# An antibody against ribosomal protein uL18

The surface this antibody covered on bacterial large ribosomal subunit protein uL18 brought together a short strand, a pair of lysines at the end of a helix, and several neighboring loops. Every structure and every effect on binding described here was predicted by computation, not measured.

The target: MKVKIGKHTSDRKANRLKKKIRIRKTVTGTAERPRLCVFRSGKHMYAQIINDVDGTTLVAVSSLGNEDKSGIELAKHVGVEAAKAATSKKITSVVFDRNGYLYHGRIKSLAEGAREGGLNF

The starting antibody Fv: VH: QVQLQQPGAELVKPGASVKLSCKASGYTFKTHFMNWVKQRPGQGLEWIGNIFPGNGLTNYNEKFKRKATLTVDTSSSTAYMQLSSLTSDDSAVYYCVRMGNVGVPDTYWGQGTLVTVSA VL: DIVMTQAAPSVSVTPGESVSISCRSSKSVSDGNGLQFLYWFLQRPGQSPQLLIYRASKRASGVPDRFSGSGSGTAFTLRISRVEAEDVGVYYCLQDMEPPETFGAGTKLELK

Here is the predicted structure of the unmutated complex.
């Protein structure tokens, strides 16, 4: 799909949209290895684990309500919480979807927390 | 095919221990929880606990925490449950179960081992 | 612990007719995403249990469409239409929302 970018569209938004479309073409979760997808909005981090075969969200966690941590530390905590929620539901293997973000900073820290919490990817 | 093989019966004396085995085949043993379930004759099902063979993580029903010990031998794809200090209340069928989850519902039960505690 | 209650210890049904089996949980077995952590098993005489329903309403592979599940939160129903002799056995509900996993006490289905 070709995205039409107007003169007033932020280059960062446009680039992220193009990356999202490209990643969706190559990252697909299954029932056996659902997709761990990350999202950030402002100072908060979100993680979902999704079975793309039937469109079911198996786990959803966020940093909302966490007042003790920020930045990298908060992202790692969200990763650990995603893993705890997943393993309590007997989900131990996922495919990681960085959702158009670069794999560093908060995104990398969330992934590391998820691995430390017991998810394999 | 997934198969869970259990011995048919064990006859044991009160106060002894018994170690029940569950040999798994047809899937990757290390990547799925193994569960244990008790059923006394003519009665319902009770979850004892589970073990994840990949890292040895165990979860126990508190009711059974002093009674049962779950272990695995990953080289033989075999799960074990040891029952200690046996009494007549421990006489039951014990199943191993590869239990499904909300995403992957496939569930496989062993045939069960009948444990009889008799003087 | 989440207590699973099957109020009827047994039900009797004429072959070809329908029956419903109830299960209630002491606490919601639905998560924040709307998933129902509720399962139904059938144990036929002399056999290991077999999965019939998962996620409260989805049939396991190979289960006839005359078995259906419904409900949410704390109240669930298994419906069996056009009951056959092979349906005789004990039906259990199970939750795995939180440890320990807990079963209902079972409901025995008998033919009249």
């Amino acid at each position: 799909m070709k995205v039409k970018i107007g003169k007033h569209t932020s280059d960062r938004k446009a680039n992220r949209l193009k990356k999202k479309i490209r990643i969706r073409k190559t990252v697909t979760g299954t029932a056996e290895r659902p997709r761990l997808c990350v999202f950030r909005s402002g100072k908060h981090m979100y993680a979902q684990i999704i079975n793309d075969v039937d469109g079911t969200t198996l786990v959803a966690v966020s940093s909302l309500g966490n007042e003790d941590k920020s930045g990298i530390e908060l992202a790692k905590h969200v990763g650990v919480e995603a893993a705890k929620a997943a393993t309590s539901k007997k989900i131990t293997s996922v495919v990681f979807d960085r959702n158009g973000y670069l794999y560093h900073g908060r995104i990398k820290s969330l992934a590391e927390g998820a691995r430390e919490g017991g998810l394999n990817f | 095919q997934v198969q869970l093989q259990q011995p048919g019966a064990e006859l044991v004396k009160p106060g002894a221990s018994v170690k029940l085995s569950c040999k798994a085949s047809g899937y990757t043993f290390k990547t799925h929880f193994m569960n244990w379930v008790k059923q006394r004759p003519g009665q319902g099902l009770e979850w004892i606990g589970n073990i994840f063979p990949g890292n040895g993580l165990t979860n126990y029903n508190e009711k059974f925490k002093r009674k049962a010990t779950l272990t695995v031998d990953t080289s033989s794809s075999t799960a074990y449950m040891q029952l200690s200090s046996l009494t007549s209340d421990d006489s039951a069928v014990y199943y191993c179960v590869r239990m499904g989850n909300v995403g992957v519902p496939d569930t496989y039960w062993g045939q069960g081992t009948l444990v009889t505690v008799s003087a | 612990d989440i207590v699973m209650t099957q109020a009827a210890p047994s039900v009797s049904v004429t072959p070809g007719e329908s029956v419903s089996i109830s299960c209630r949980s002491s606490k919601s077995v639905s998560d924040g995403n709307g998933l129902q952590f509720l399962y139904w098993f059938l144990q036929r005489p002399g056999q290991s249990p077999q999965l019939l329903i998962y996620r409260a309403s989805k049939r396991a592979s190979g289960v006839p469409d005359r078995f259906s599940g419904s409900g949410s939160g704390t109240a669930f129903t298994l419906r069996i239409s056009r009951v056959e002799a092979e349906d005789v056995g004990v039906y259990y509900c199970l939750q795995d929302m939180e440890p320990p996993e807990t079963f209902g006490a079972g409901t025995k289905l008998e033919l009249k």

HC and LC mark the antibody's heavy and light chains, each numbered sequentially. In the starting model, LC Asp31 formed a salt bridge with target Lys89, while LC Asp96 and LC Glu101 both paired with target Lys90. Each round tested one substitution against the current lead, initially this design.

## Around target Thr92 and the lysine pair

The first round changed HC threonine 31 to valine, at a position that only grazed target Thr92. The substitution was computed to be about neutral and was not kept. Valine's backbone hydrogen-bonded to Thr92, an interaction that requires no particular side chain.

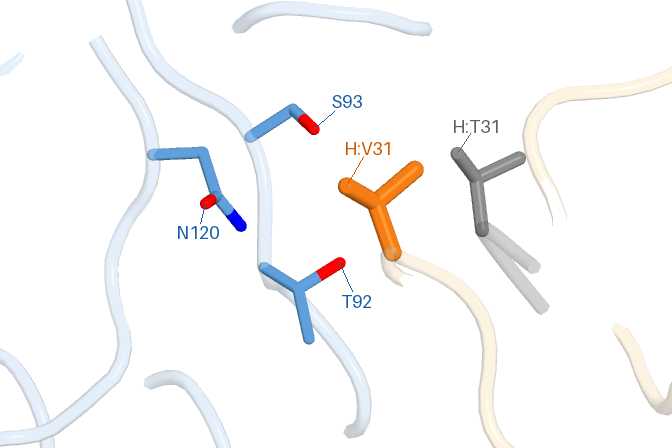
HC threonine 31 (gray) to valine (orange), with target Thr92, Ser93 and Asn120 in blue. Dashes in these pictures mark polar contacts in a single prediction; the text follows the consensus of the predictions, so the two can differ.

Next came LC aspartate 96 to tyrosine, replacing a salt-bridge partner of target Lys90. This was predicted to destabilize the complex. The variant could not be placed reliably; perhaps it gave up the charge pair without enough packing in return.

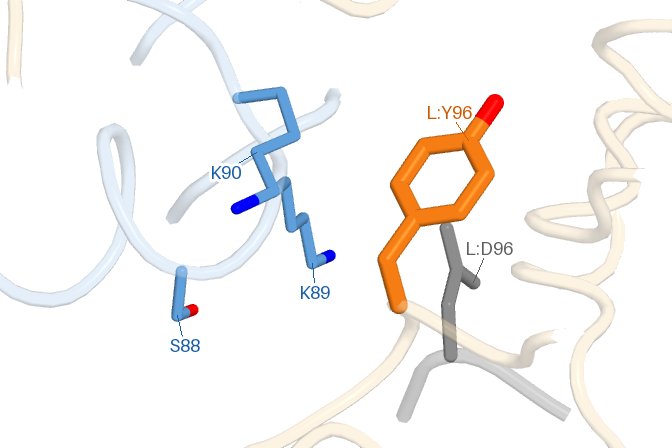
LC aspartate 96 to tyrosine, beside target Ser88, Lys89 and Lys90.

Round three took LC phenylalanine 37 to glutamine, where the ring had rested against target Lys89. The variant was expected to be a weaker binder. Its binding geometry was uncertain, but a polar amide may cover lysine's hydrocarbon stem less well than a ring.

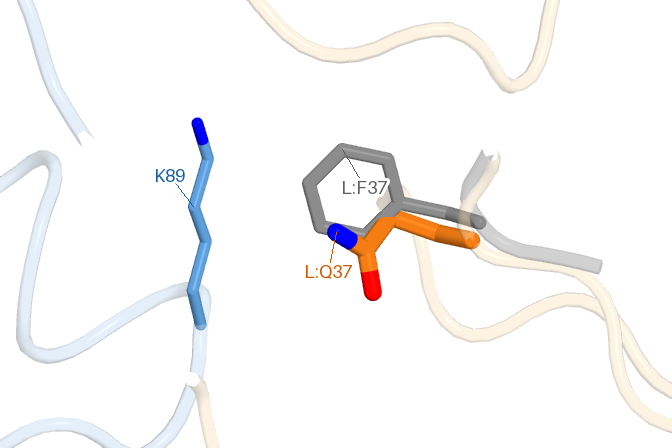
LC phenylalanine 37 to glutamine, overlaid on the earlier pose near target Lys89.

Round four revisited the salt bridge to target Lys90, changing LC aspartate 96 to phenylalanine. The result was computed to be unfavorable. No dependable arrangement emerged, and this ring, like tyrosine's, may have failed to compensate for the lost charge.

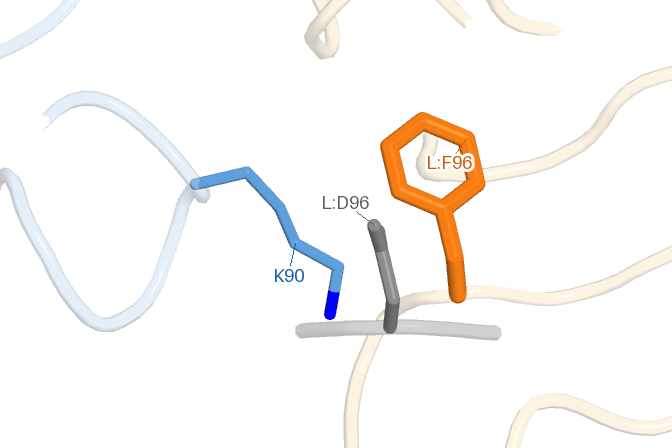
LC aspartate 96 to phenylalanine, with target Lys90.

In round five, HC asparagine 101 to isoleucine replaced a residue that lay against target Lys90 and hydrogen-bonded to its backbone. A weaker binder was expected. The new contacts were unresolved, though the loss of a hydrogen-bonding side chain was a plausible cause.

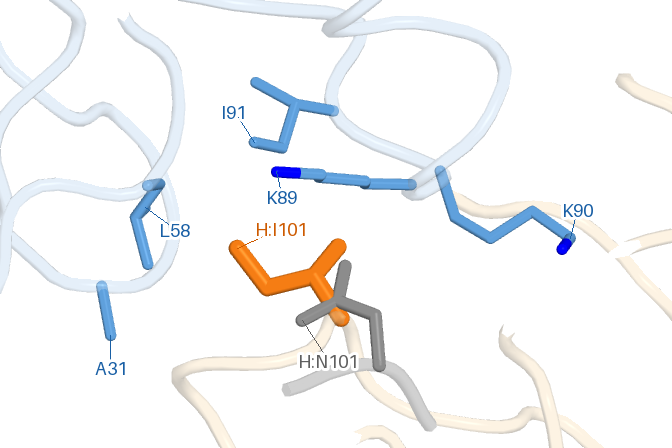
HC asparagine 101 to isoleucine, among target Ala31, Leu58, Lys89, Lys90 and Ile91.

## Beside target Leu58

The sixth round changed HC valine 102 to aspartate, at a point of faint contact with target Leu58. The substitution was predicted to destabilize the complex. The model settled on no clear placement; a charge next to leucine may have been costly to strip of water.

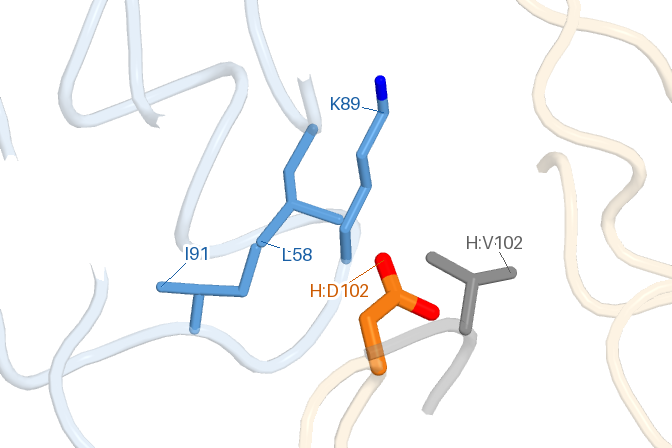
HC valine 102 to aspartate, superimposed on the earlier pose with target Leu58, Lys89 and Ile91.

Then came LC leucine 35 to phenylalanine, where leucine had nestled against target Thr56 and Leu58. This was computed to be unfavorable. Without a trustworthy structure, a poor fit for the larger, stiffer ring was only a guess.

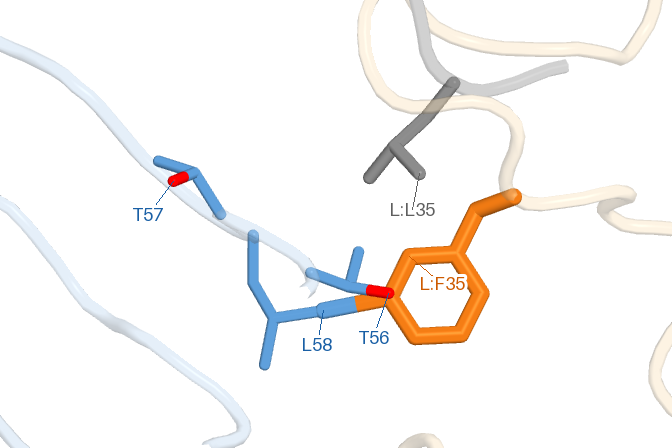
LC leucine 35 to phenylalanine, alongside target Thr56, Thr57 and Leu58.

## From target Thr92 to Asn120

Round eight took HC phenylalanine 33 to aspartate, replacing a ring that covered target Lys90 and Thr92. The variant was expected to bind more weakly. Its position was uncertain, but the result suggested that nonpolar contact mattered more here than another acid near the lysine.

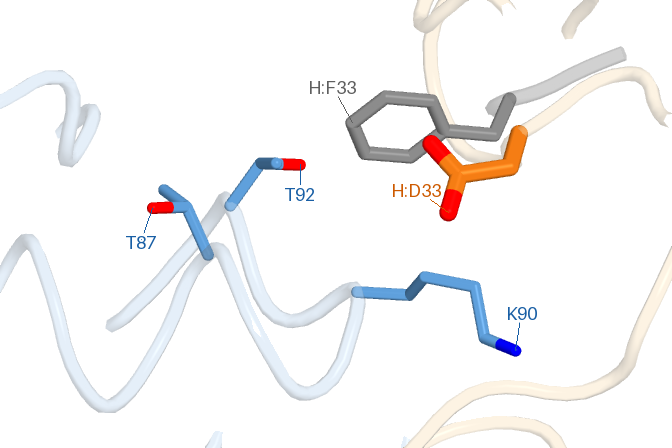
HC phenylalanine 33 to aspartate, laid over the earlier pose with target Thr87, Lys90 and Thr92.

Round nine changed HC phenylalanine 52 to tyrosine, at a ring that leaned on target Thr92. This was predicted to stabilize the complex, and the variant became the current lead. Tyrosine kept that contact and added a hydrogen bond to target Asn120, so the gain probably came from extending a ring that already fitted with a hydroxyl.

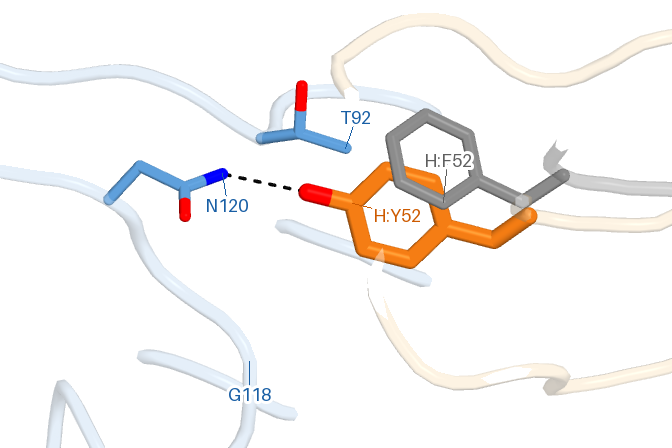
HC phenylalanine 52 to tyrosine, with target Thr92, Gly118 and Asn120.

In the same loop, HC glycine 54 to lysine put a side chain where there had been no consistent target contact. The substitution was computed to be favorable and joined HC Tyr52 in the current lead. Lysine lay against target Asn120 and hydrogen-bonded to it, its length apparently bringing that residue within reach. Elsewhere, LC Asn33 gained contact with target Thr57.

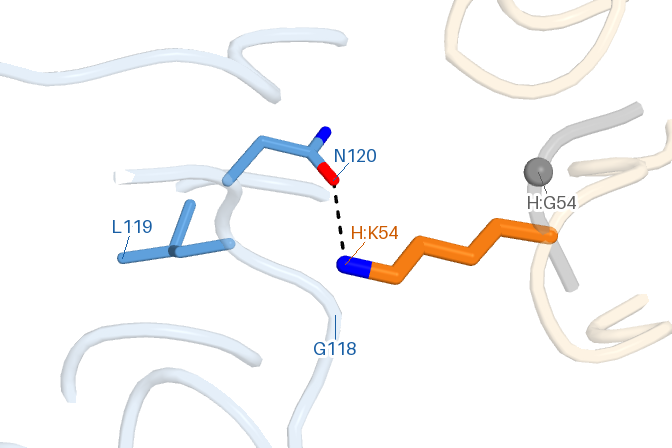
HC glycine 54 to lysine, near target Gly118, Leu119 and Asn120.

## The surroundings of target Lys90

Round eleven changed HC asparagine 35 to phenylalanine, where asparagine had just brushed target Lys90. The variant was expected to be a weaker binder. The ring pressed against Lys90 and other contacts formed, but HC Gly100 and HC Asn101 lost their hydrogen bonds to that lysine, as did LC Asn33 to target Thr57. The added bulk may have displaced neighboring loops.

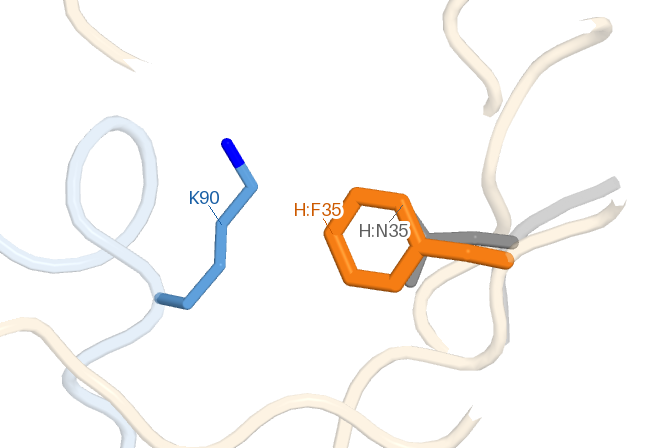
HC asparagine 35 to phenylalanine, beside target Lys90.

With LC aspartate 96 to tryptophan, round twelve again replaced a charged partner of target Lys90. Predicted stability was about unchanged, and the current lead stood. Tryptophan spread across target Lys89 and Lys90, while the third HC binding loop traded hydrogen bonds to Lys90 for ones to the backbone of target Ala31 and Lys89. Together these may have supplied compensation that the smaller rings could not.

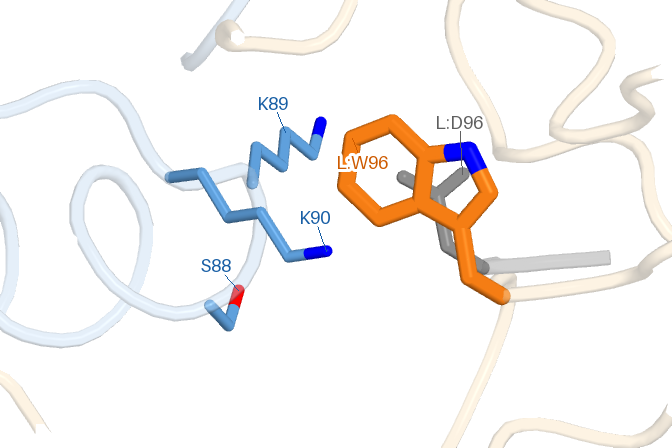
LC aspartate 96 to tryptophan, with target Ser88, Lys89 and Lys90.

Next was HC phenylalanine 33 to valine; in the current lead, that ring spanned target Thr87, Lys90 and Thr92. The change was computed to be unfavorable. Valine, probably too short, reached only Lys90. HC Lys54 also lost its packing against target Asn120, and LC Asp31 its salt bridge to target Lys89.

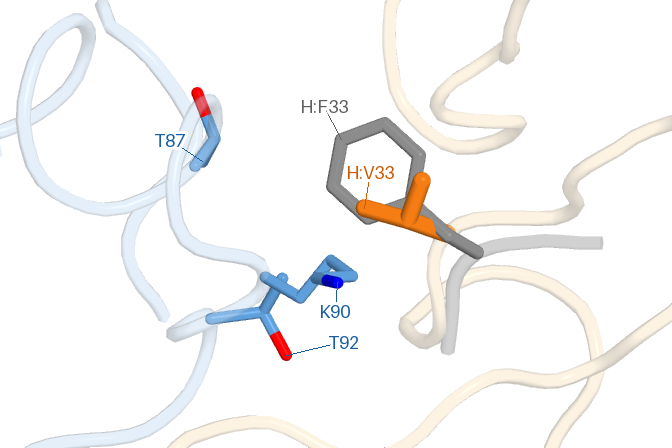
HC phenylalanine 33 to valine, facing target Thr87, Lys90 and Thr92.

Round fourteen took HC phenylalanine 33 to glycine, opposite the same target residues. This was predicted to destabilize the complex severely. No reliable binding mode emerged; removing the side chain presumably left the patch uncovered and may have loosened the backbone.

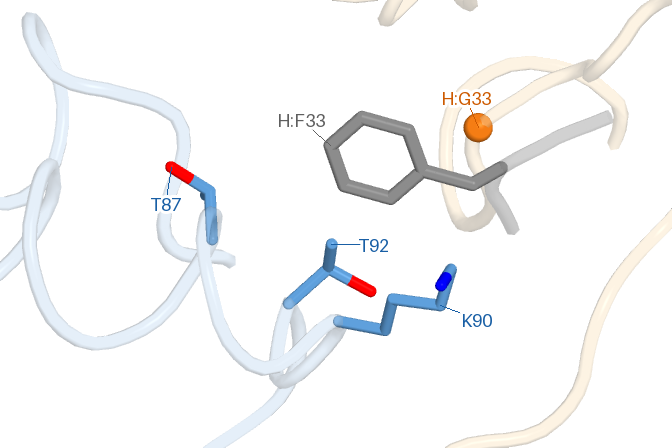
HC phenylalanine 33 to glycine, with target Thr87, Lys90 and Thr92.

## The target loop at Ala31 and Glu32

The fifteenth round changed HC valine 104 to glycine, where valine had sat against target Ala31 and Glu32. A weaker binder was expected. Glycine hardly reached Ala31, HC Gly100 lost its hydrogen bond to target Lys90, and LC Asn33 let go of target Thr57. Valine may therefore have braced the wider interface.

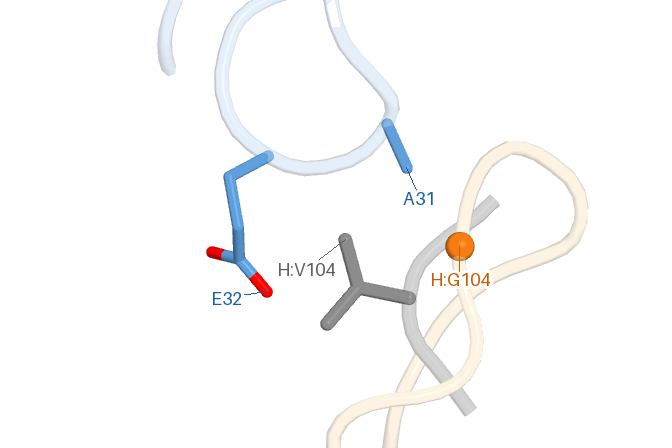
HC valine 104 to glycine, near target Ala31 and Glu32.

## Along the target strand

In round sixteen, LC asparagine 33 to leucine replaced a residue that touched target Thr57 and hydrogen-bonded to its backbone. The variant was expected to be a stronger binder and became the current lead. Leucine lay along target Thr57, Leu58 and Val59, and this broader nonpolar contact probably outweighed the lost bond. Nearby, target Thr56 gained a hydrogen bond from LC Arg55 and lost contact with LC Leu35.

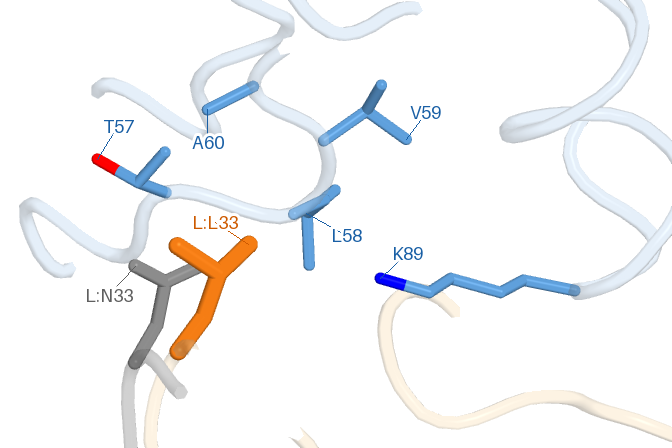
LC asparagine 33 to leucine, with target Thr57 through Ala60 and Lys89.

## The patch at target Thr87, Lys90 and Thr92

Round seventeen changed HC phenylalanine 33 to isoleucine, replacing the ring across target Thr87, Lys90 and Thr92. The effect was computed to be roughly neutral, so phenylalanine stayed. Isoleucine held Lys90 and Thr92, apparently offering enough bulk where valine had not. HC Met99 and HC Asn101 gained packing, while HC Gly100 and LC Arg55 lost hydrogen bonds.

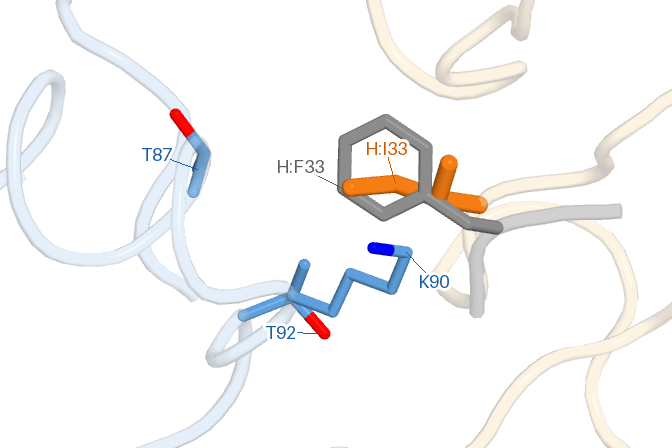
HC phenylalanine 33 to isoleucine, beside target Thr87, Lys90 and Thr92.

## The interface as a whole

The best design combined HC phenylalanine 52 to tyrosine, HC glycine 54 to lysine and LC asparagine 33 to leucine. Its interface was modelled with confidence, and it was expected to be a far stronger binder than the starting antibody.

Its sequence: VH: QVQLQQPGAELVKPGASVKLSCKASGYTFKTHFMNWVKQRPGQGLEWIGNIYPKNGLTNYNEKFKRKATLTVDTSSSTAYMQLSSLTSDDSAVYYCVRMGNVGVPDTYWGQGTLVTVSA VL: DIVMTQAAPSVSVTPGESVSISCRSSKSVSDGLGLQFLYWFLQRPGQSPQLLIYRASKRASGVPDRFSGSGSGTAFTLRISRVEAEDVGVYYCLQDMEPPETFGAGTKLELK

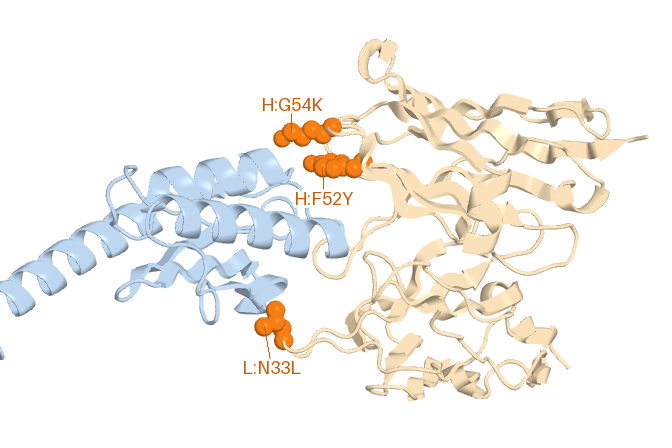
The final complex, with the target pale blue, the antibody pale orange and the substituted side chains as orange spheres.

What did this target want? At the center, the predictions favored surrounding its lysines with both charge and nonpolar surface: LC Asp31 and LC Phe37 for target Lys89, and LC Asp96, LC Glu101 and HC Phe33 for target Lys90. HC position 33 needed a sizable hydrophobic residue, phenylalanine or isoleucine. At LC position 96, tryptophan was the only ring tried that matched aspartate.

The predicted gains lay toward the edges, with hydrogen-bonding side chains at HC positions 52 and 54 long enough to reach target Asn120, and leucine at LC position 33 along the strand. The predictions also favored keeping the amide of HC Asn101 and the nonpolar side chains of HC Val104 and LC Phe37, and avoiding aspartate at HC positions 33 and 102 and phenylalanine at position 35 of either antibody chain.